A phenylalanine sits in a loop of our target, the HTH-type transcriptional regulator immR from Eubacteriales, offering an aromatic face to a helical, 69-residue minibinder. What should the binder put around it? Every structure and verdict here is computed rather than measured.

Target: MAKDRALGIRIRELRRRQGLTQRALCEALELKASTLSQYESGQRTPDDAIKARIADFFGVSLDYLLGRDEFIQPALEKGEPFPVTVMDDSLKNLGVVRFSRLQIQEGATVEDGQLALVAFKDGRTLVRRLERKNGWVLLIAENGAYETLMVRPRDVEILGRVTHALLPLGKEKSKKSER

Starting binder: MRRRRRILRRFYEAFQRMKEGELSSEELRRLIEELEELMDEAEREGDDEYYGSLNVYYQAFRRALRRSQ

Predicted complex (target, then binder):
């Protein structure tokens, strides 16, 4: 149908706007990765139950998801957030598990003890608790399995402060849901 | 791996140029399109850390393009 591709495109846009991989969304929706890929490409059409779950997950109406309604998403009405999905367990001790969605206040001052999104000169980005001591910036994971990084301020760019985390609603880690 | 590090460094450098107002709307559009392709590749290969870093630049450039009209 002409709307199958449009639905897939809209799902992908919603997902990317939240900073989620297909795998992360599949885990949250309890779907296999190949199935979501087929939905986004339009090769497969979700049934009505799956459409409803997708709409609920993103906080949009079913009519918006299907392109029948141009209602603006309420969760993002203050301009587009700077979303980041946590792709590891480095913040586990705060209850911020893998595939949690973080909201970043771009340009916000980050005080000691707060979580920051940072970038290094080699292009990698991380979310860490920030501490400043004796001319160093300490980047501390909320998980003892990760080493604290100690860098000079000029070697790191603070992109913003983490303000909120939205935890995934799925039951299982992705490895347990593999076939 | 070495290719992906070079790619990320290039986007970091582009991000610095963006902050200085040195990127045109056309350049931002090209960066965004390239990032979309790289993110698709990273998803297929399961490289979550690479995907996460790409997405940060993707979101930053999209915001800049929206502001520049």
């Amino acid at each position: 149908m002409a709307k199958d591709r449009a639905l897939g495109i809209r799902i992908r846009e919603l997902r990317r706007r939240q900073g989620l991989t297909q795998r992360a969304l599949c885990e949250a929706l309890e779907l296999k990765a190949s199935t979501l890929s087929q939905y986004e490409s339009g090769q497969r059409t979700p049934d009505d139950a799956i459409k409803a779950r997708i709409a609920d997950f993103f906080g949009v109406s079913l009519d918006y998801l299907l392109g029948r309604d141009e209602f603006i998403q309420p969760a993002l009405e203050k301009g587009e957030p700077f979303p980041v999905t946590v792709m590891d367990d480095s913040l586990k001790n705060l209850g911020v598990v893998r595939f949690s969605r973080l909201q970043i206040q771009e340009g916000a001052t980050v005080e000691d003890g707060q979580l920051a999104l940072v970038a290094f000169k080699d292009g990698r980005t991380l979310v860490r608790r920030l501490e400043r001591k004796n001319g160093w910036v300490l980047l501390i994971a909320e998980n003892g399995a990760y080493e604290t990084l100690m860098v000079r301020p000029r070697d790191v760019e603070i992109l913003g402060r983490v303000t909120h985390a939205l935890l995934p609603l799925g039951k299982e880690k992705s490895k347990k849901s593999e076939r | 791996m070495r290719r992906r590090r070079r790619i990320l460094r290039r986007f970091y450098e582009a991000f610095q140029r963006m902050k200085e107002g040195e990127l045109s709307s056309e350049e931002l559009r090209r960066l965004i399109e390239e990032l979309e392709e790289l993110m698709d590749e990273a998803e297929r290969e399961g490289d979550d850390e690479y995907y996460g870093s790409l997405n940060v630049y993707y979101q930053a450039f999209r915001r800049a393009l929206r502001r520049s009209q």

Each candidate mutates the reference, the best binder so far.

## Arg5 in helix 1

Binder Arg5 only grazes target Asp122. Is the p.Arg5Glu variant predicted to bind more tightly than the reference?

Result: No, predicted binding is essentially unchanged. Glutamate also just brushes Asp122, probably too lightly for charge to matter.

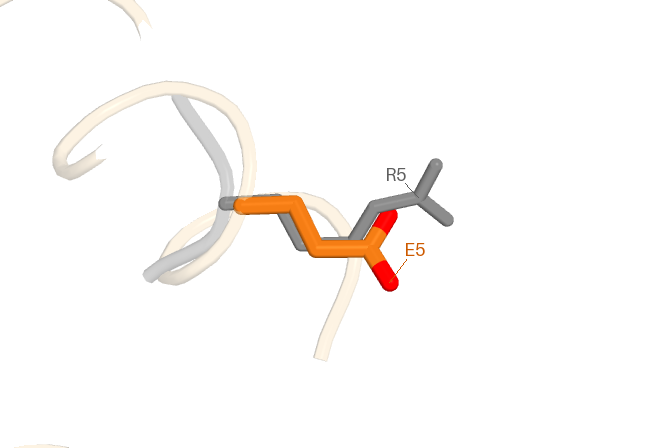
The p.Arg5Glu site, with the old side chain gray, the new orange, and no target residue (otherwise blue) close enough to draw. Only one of the repeated predictions is pictured each time, with dashes for its possible hydrogen bonds; the text counts only contacts that most of the models share.

## Gln59 in helix 3

Binder Gln59 hydrogen-bonds to target Arg16's backbone and lies against Phe82, our loop phenylalanine, and Pro83. With p.Gln59Trp, does the modelled grip change?

Result: Not really. Tryptophan meets target Arg17, Leu76 and Phe82, perhaps offsetting the lost hydrogen bond.

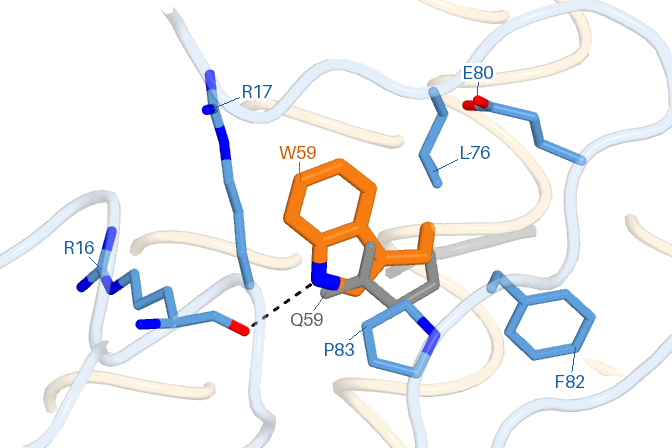
p.Gln59Trp among target Arg16, Arg17, Leu76, Phe82 and Pro83.

## Tyr57 in helix 3

Binder Tyr57 covers target Gly123 and Thr125 and hydrogen-bonds to Gly123's backbone. Which way does p.Tyr57Glu push predicted binding?

Result: Sharply downward. The binder can no longer be placed reliably. Glycine leaves room for a flat ring, which a charged carboxylate probably replaces poorly.

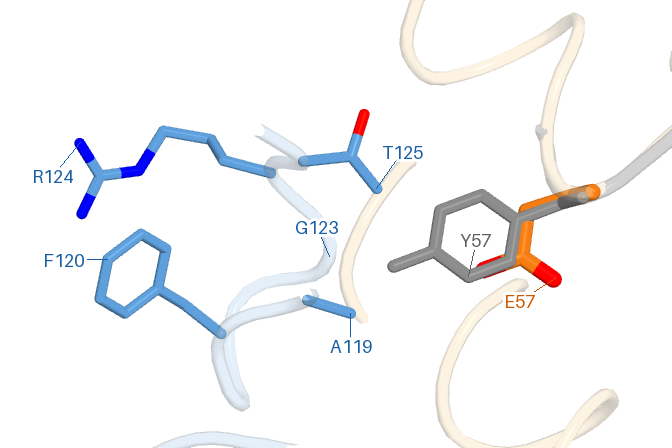
p.Tyr57Glu near target Gly123, Arg124 and Thr125.

## Tyr57 again

Does p.Tyr57Val, replacing that same ring over target Gly123 and Thr125, improve predicted binding?

Result: No, it makes it worse. Valine finds no lasting contact, and binder Val56 leaves target Leu117. Hydrophobicity alone seems insufficient without tyrosine's reach and hydroxyl.

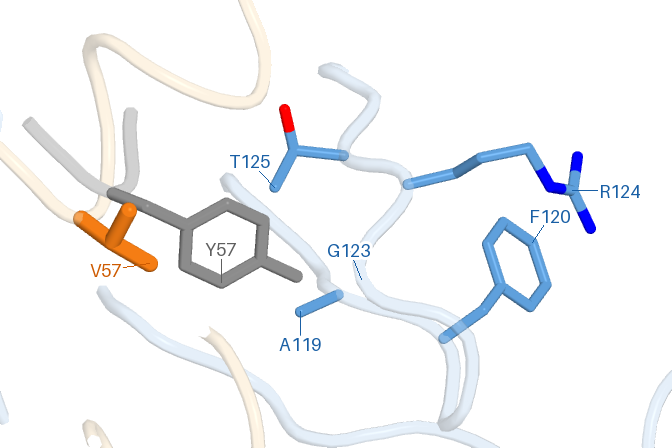
p.Tyr57Val near target Gly123, Arg124 and Thr125.

## Leu8 in helix 1

Binder Leu8 rests on target Gly123 and Arg124. Should we expect p.Leu8Ile to gain or lose affinity?

Result: It is expected to lose affinity. Isoleucine keeps only Gly123, perhaps because branching nearer the backbone shortens its reach.

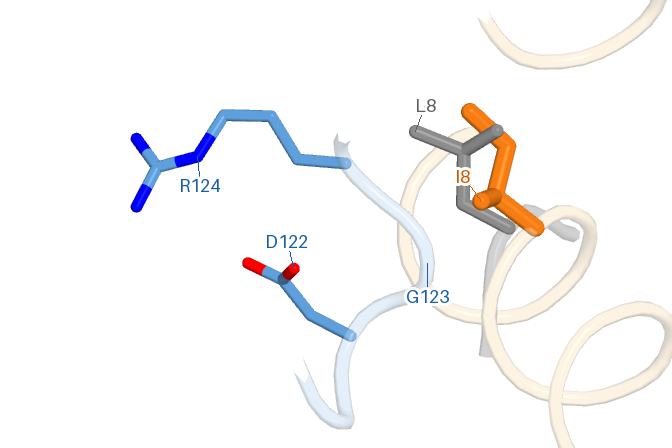
p.Leu8Ile beside target Asp122, Gly123 and Arg124.

## Tyr12 in helix 1

Binder Tyr12 lies across target Ala119, Phe120, Lys121 and Gly123. Predicted gain, loss or no change from p.Tyr12Trp?

Result: A predicted loss. Tryptophan keeps those partners and adds a hydrogen bond to Phe120's backbone, while binder Arg63 loses its bond to target Glu80. Local contacts don't explain the decline.

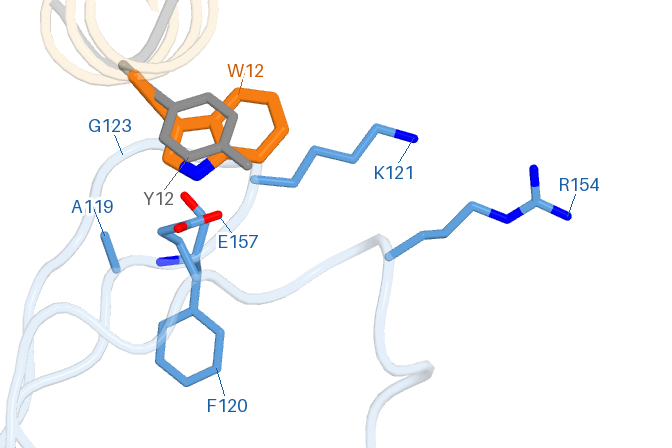
p.Tyr12Trp against target Ala119, Phe120, Lys121 and Gly123.

## Asp48 in helix 3

Binder Asp48 forms salt bridges with target Arg23 and Arg98 and touches Met87. Is p.Asp48Ala predicted to bind more tightly?

Result: No, predicted binding is about the same. Alanine makes no persistent contact, so those bridges may barely repay the cost of shedding water.

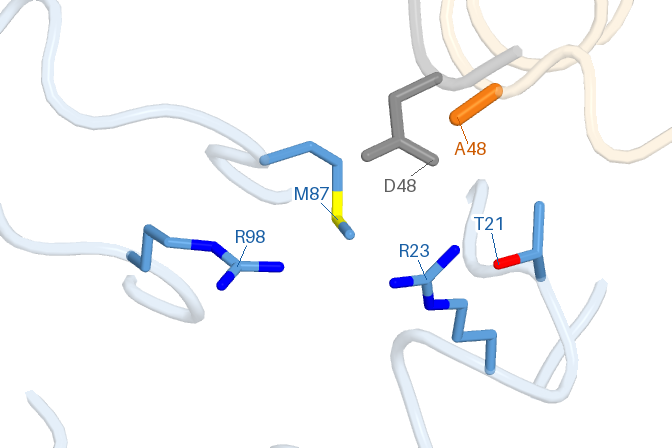
p.Asp48Ala near target Arg23, Met87 and Arg98.

## Lys19 in helix 1

Binder Lys19 leans on target Glu157 in a salt bridge. If we swap in p.Lys19Gln, does the modelled hold differ?

Result: Not really. Glutamine hydrogen-bonds to Glu157, suggesting that a neutral polar partner suffices.

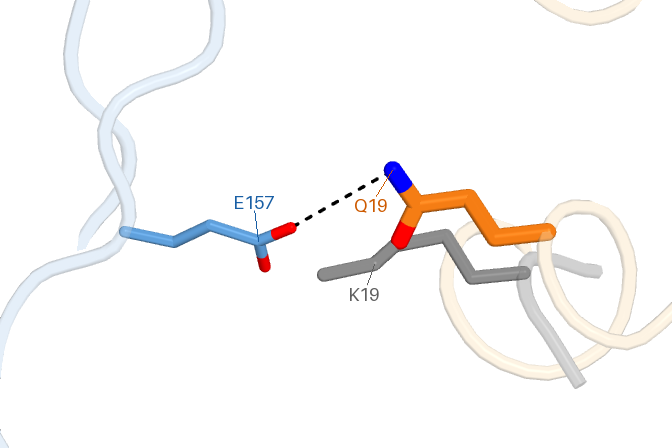
p.Lys19Gln beside target Glu157.

## Glu36 in helix 2

Binder Glu36 hydrogen-bonds through its backbone to target Arg16. In which direction does p.Glu36Asp move predicted binding?

Result: Upward. Aspartate forms salt bridges with target Arg12 and Arg16; the shorter chain probably positions its charge better. This candidate becomes the reference.

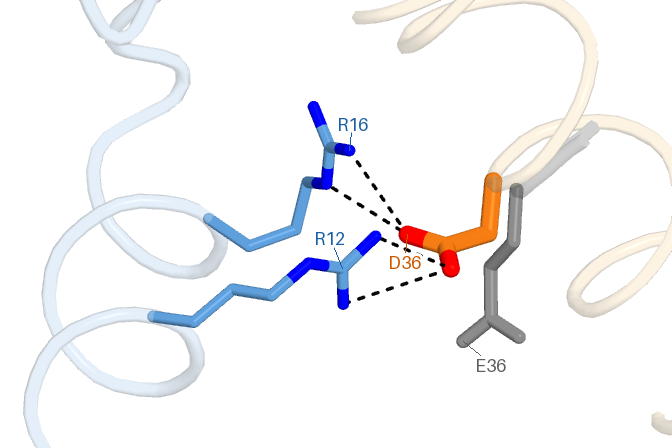
p.Glu36Asp with target Arg12 and Arg16.

## Gln16 in helix 1

In this reference, binder Gln16 hydrogen-bonds to target Glu157. Does p.Gln16Tyr improve predicted binding?

Result: No, it weakens it. Tyrosine finds no stable partner, and binder Tyr12 also loses its bond to Glu157. The ring may disrupt a small polar network.

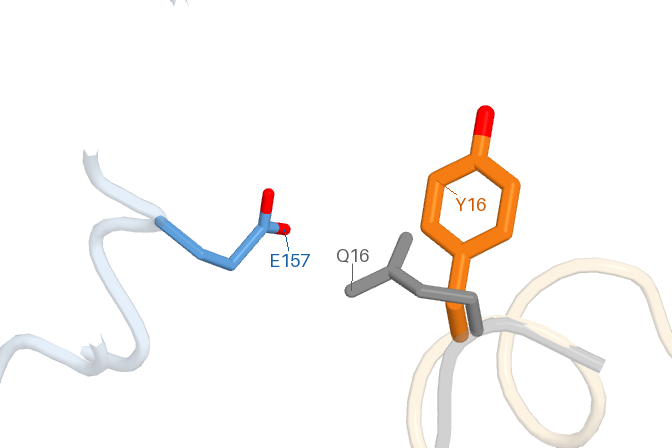
p.Gln16Tyr near target Glu157.

## Arg63 in helix 3

Binder Arg63 touches target Leu76, Glu80 and Phe82, hydrogen-bonds to the Glu80 and Pro81 backbones, and pairs with Glu106. Is p.Arg63Gln likely to gain or lose predicted affinity?

Result: Likely neither. Glutamine retains only the bond to Glu80's backbone, so the other contacts may contribute little.

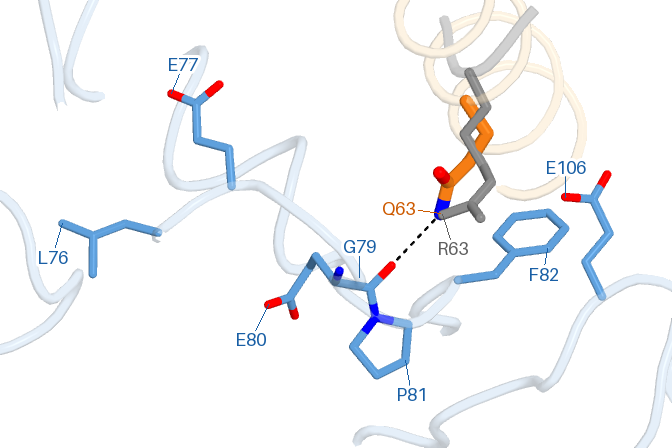
p.Arg63Gln near target Glu80, Pro81, Phe82 and Glu106.

## Ser53 in helix 3

Binder Ser53 hydrogen-bonds to both backbone and side chain of target Thr125. Gain, loss or no change in predicted binding from p.Ser53His?

Result: A predicted gain. Histidine keeps both bonds and settles against target Arg124 and Thr125. That added surface plausibly outweighs contacts lost by binder Leu8 and Arg9. The reference now carries p.Glu36Asp/p.Ser53His.

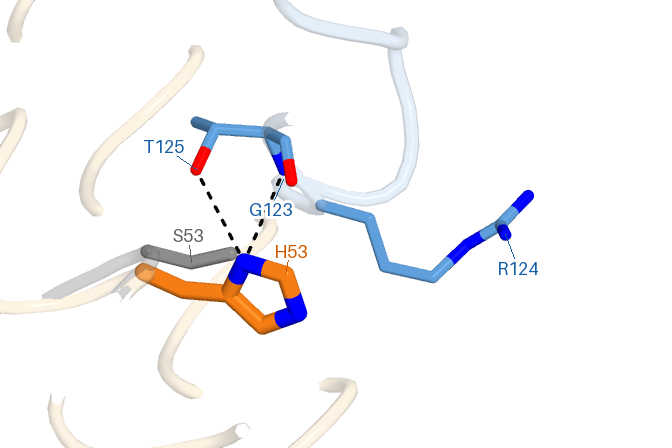
p.Ser53His against target Arg124 and Thr125.

## Gly52 in helix 3

Binder Gly52 skims target Met87 and Thr125. Does p.Gly52Gln bind more tightly in the prediction?

Result: No, predicted binding holds level. Glutamine touches Met87 and hydrogen-bonds to Thr125, but immobilizing a flexible side chain may cancel the benefit.

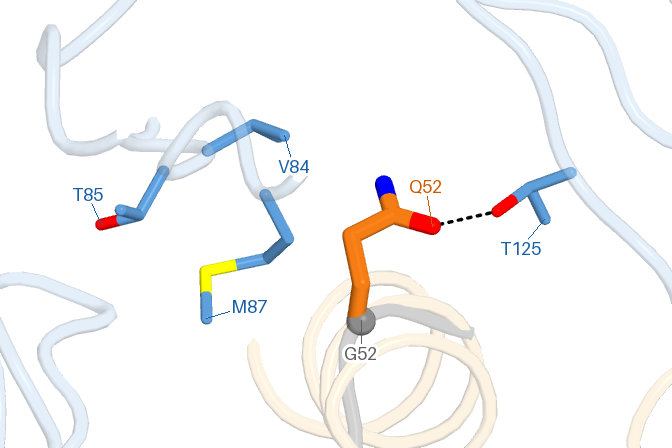
p.Gly52Gln near target Met87 and Thr125.

## Glu43 in helix 2

Binder Glu43 pairs with target Arg15 and Arg16, touches Thr21 and Gln22, and hydrogen-bonds to Gln22's backbone. With p.Glu43Arg, does the modelled grip change?

Result: Yes, it loosens. Arginine keeps no regular contact, and binder Tyr51 loses its bond to target Arg16. This arginine-rich patch probably repels another positive charge.

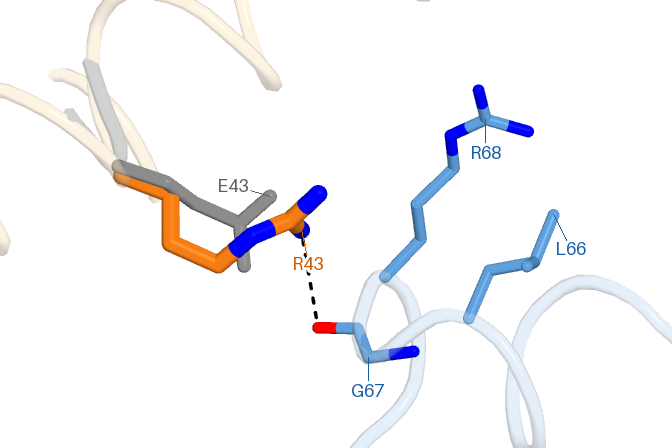
p.Glu43Arg, with the old binder laid onto the new pose, near target Leu66, Gly67 and Arg68.

## Val56 in helix 3

Binder Val56 nestles against target Leu117 and Thr125. Which way does p.Val56Met push predicted binding?

Result: Steeply downward. Methionine keeps both partners and adds target Val84, but binder Asp36 and Glu43 each lose an interaction with target Arg16. The longer chain may overfill a snug space and disturb the fit elsewhere.

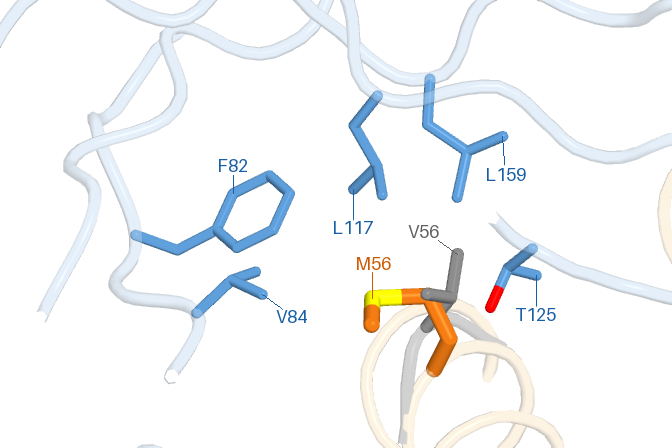
p.Val56Met among target Val84, Leu117 and Thr125.

## Tyr51 in helix 3

Binder Tyr51 hydrogen-bonds to target Arg16 and Leu20's backbone, and contacts Thr21 and Met87. Does p.Tyr51Ser improve predicted binding?

Result: No, it is roughly neutral. Serine merely grazes Thr21, and the contacts don't reveal why losing the ring costs so little.

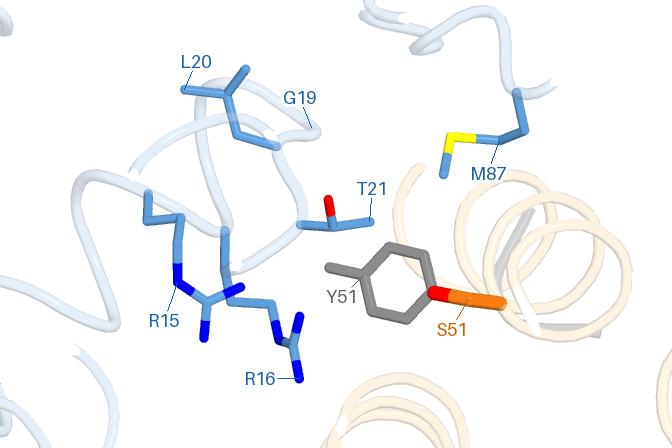
p.Tyr51Ser near target Arg16, Leu20, Thr21 and Met87.

## Glu43 again

The reference still has Glu43, bridging target Arg15 and Arg16 and touching Thr21 and Gln22. Should we expect p.Glu43Leu to gain or lose affinity?

Result: It is expected to gain affinity. Leucine lies against target Arg23 and Ala24, while binder Tyr12 and Gln16 hydrogen-bond to target Glu157. Binder Asp36 loses its bridge to target Arg12. Nonpolar packing seems to serve better here than either charge. The reference becomes p.Glu36Asp/p.Glu43Leu/p.Ser53His.

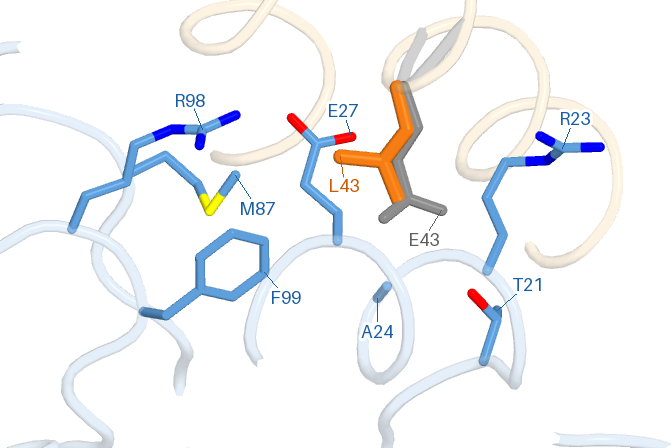
p.Glu43Leu, with the old binder laid onto the new pose, near target Thr21, Arg23 and Ala24.

## Arg67 in helix 3

Binder Arg67 rests on target Glu80 and forms salt bridges with it and Glu106. Predicted gain, loss or no change from p.Arg67Trp?

Result: A large predicted loss. The binder shifts, with tryptophan against target Glu77 and Lys78. Binder Tyr12 and Gln16 release target Glu157, and binder Leu43 leaves target Arg23. The arginine's salt bridges probably help anchor the pose.

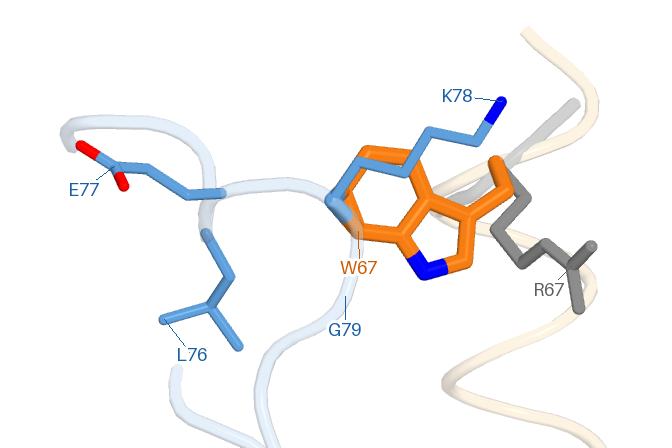
p.Arg67Trp, with the old binder laid onto the new pose, near target Leu76, Glu77 and Lys78.

## What does this target want?

The best design, p.Glu36Asp/p.Glu43Leu/p.Ser53His, is predicted to bind far better than the starting binder, with a confidently modelled interface.

Final binder: MRRRRRILRRFYEAFQRMKEGELSSEELRRLIEELDELMDEALREGDDEYYGHLNVYYQAFRRALRRSQ

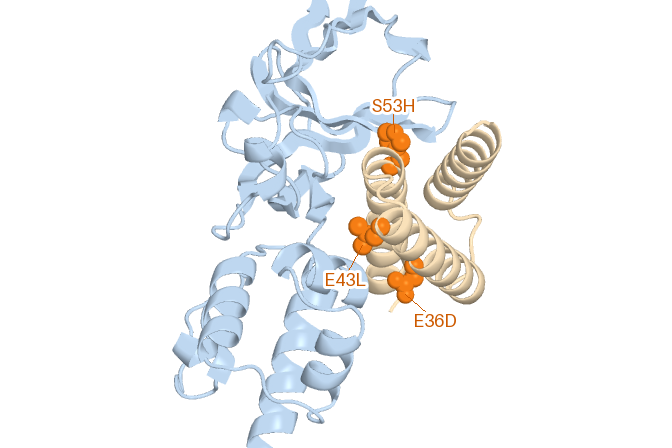
The final complex, with the target pale blue, the binder pale orange and the mutated side chains as orange spheres.

The predictions favor close shape matching along the target's strands. On helix 3, that means binder Tyr57 over target Gly123, compact Val56 against target Leu117, and His53 combining packing with hydrogen bonds to target Thr125. On helix 1, they favor Leu8 and Tyr12 around target Gly123, with Gln16 bonding to target Glu157.

At the edges, they favor binder Arg67 facing target Glu80 and Glu106, and nonpolar Leu43 against target Arg23 and Ala24. Binder Asp36 helps when introduced, although it has no steady contact in the final model. Binder positions 5, 19, 48, 51, 52, 59 and 63 each tolerate the one mutation tried, including 59 and 63 beside the target's loop phenylalanine.

The predictions disfavor removing the ring at binder position 57, adding bulk at 12, 16 or 56, and placing isoleucine at 8, positive charge at 43 or tryptophan at 67.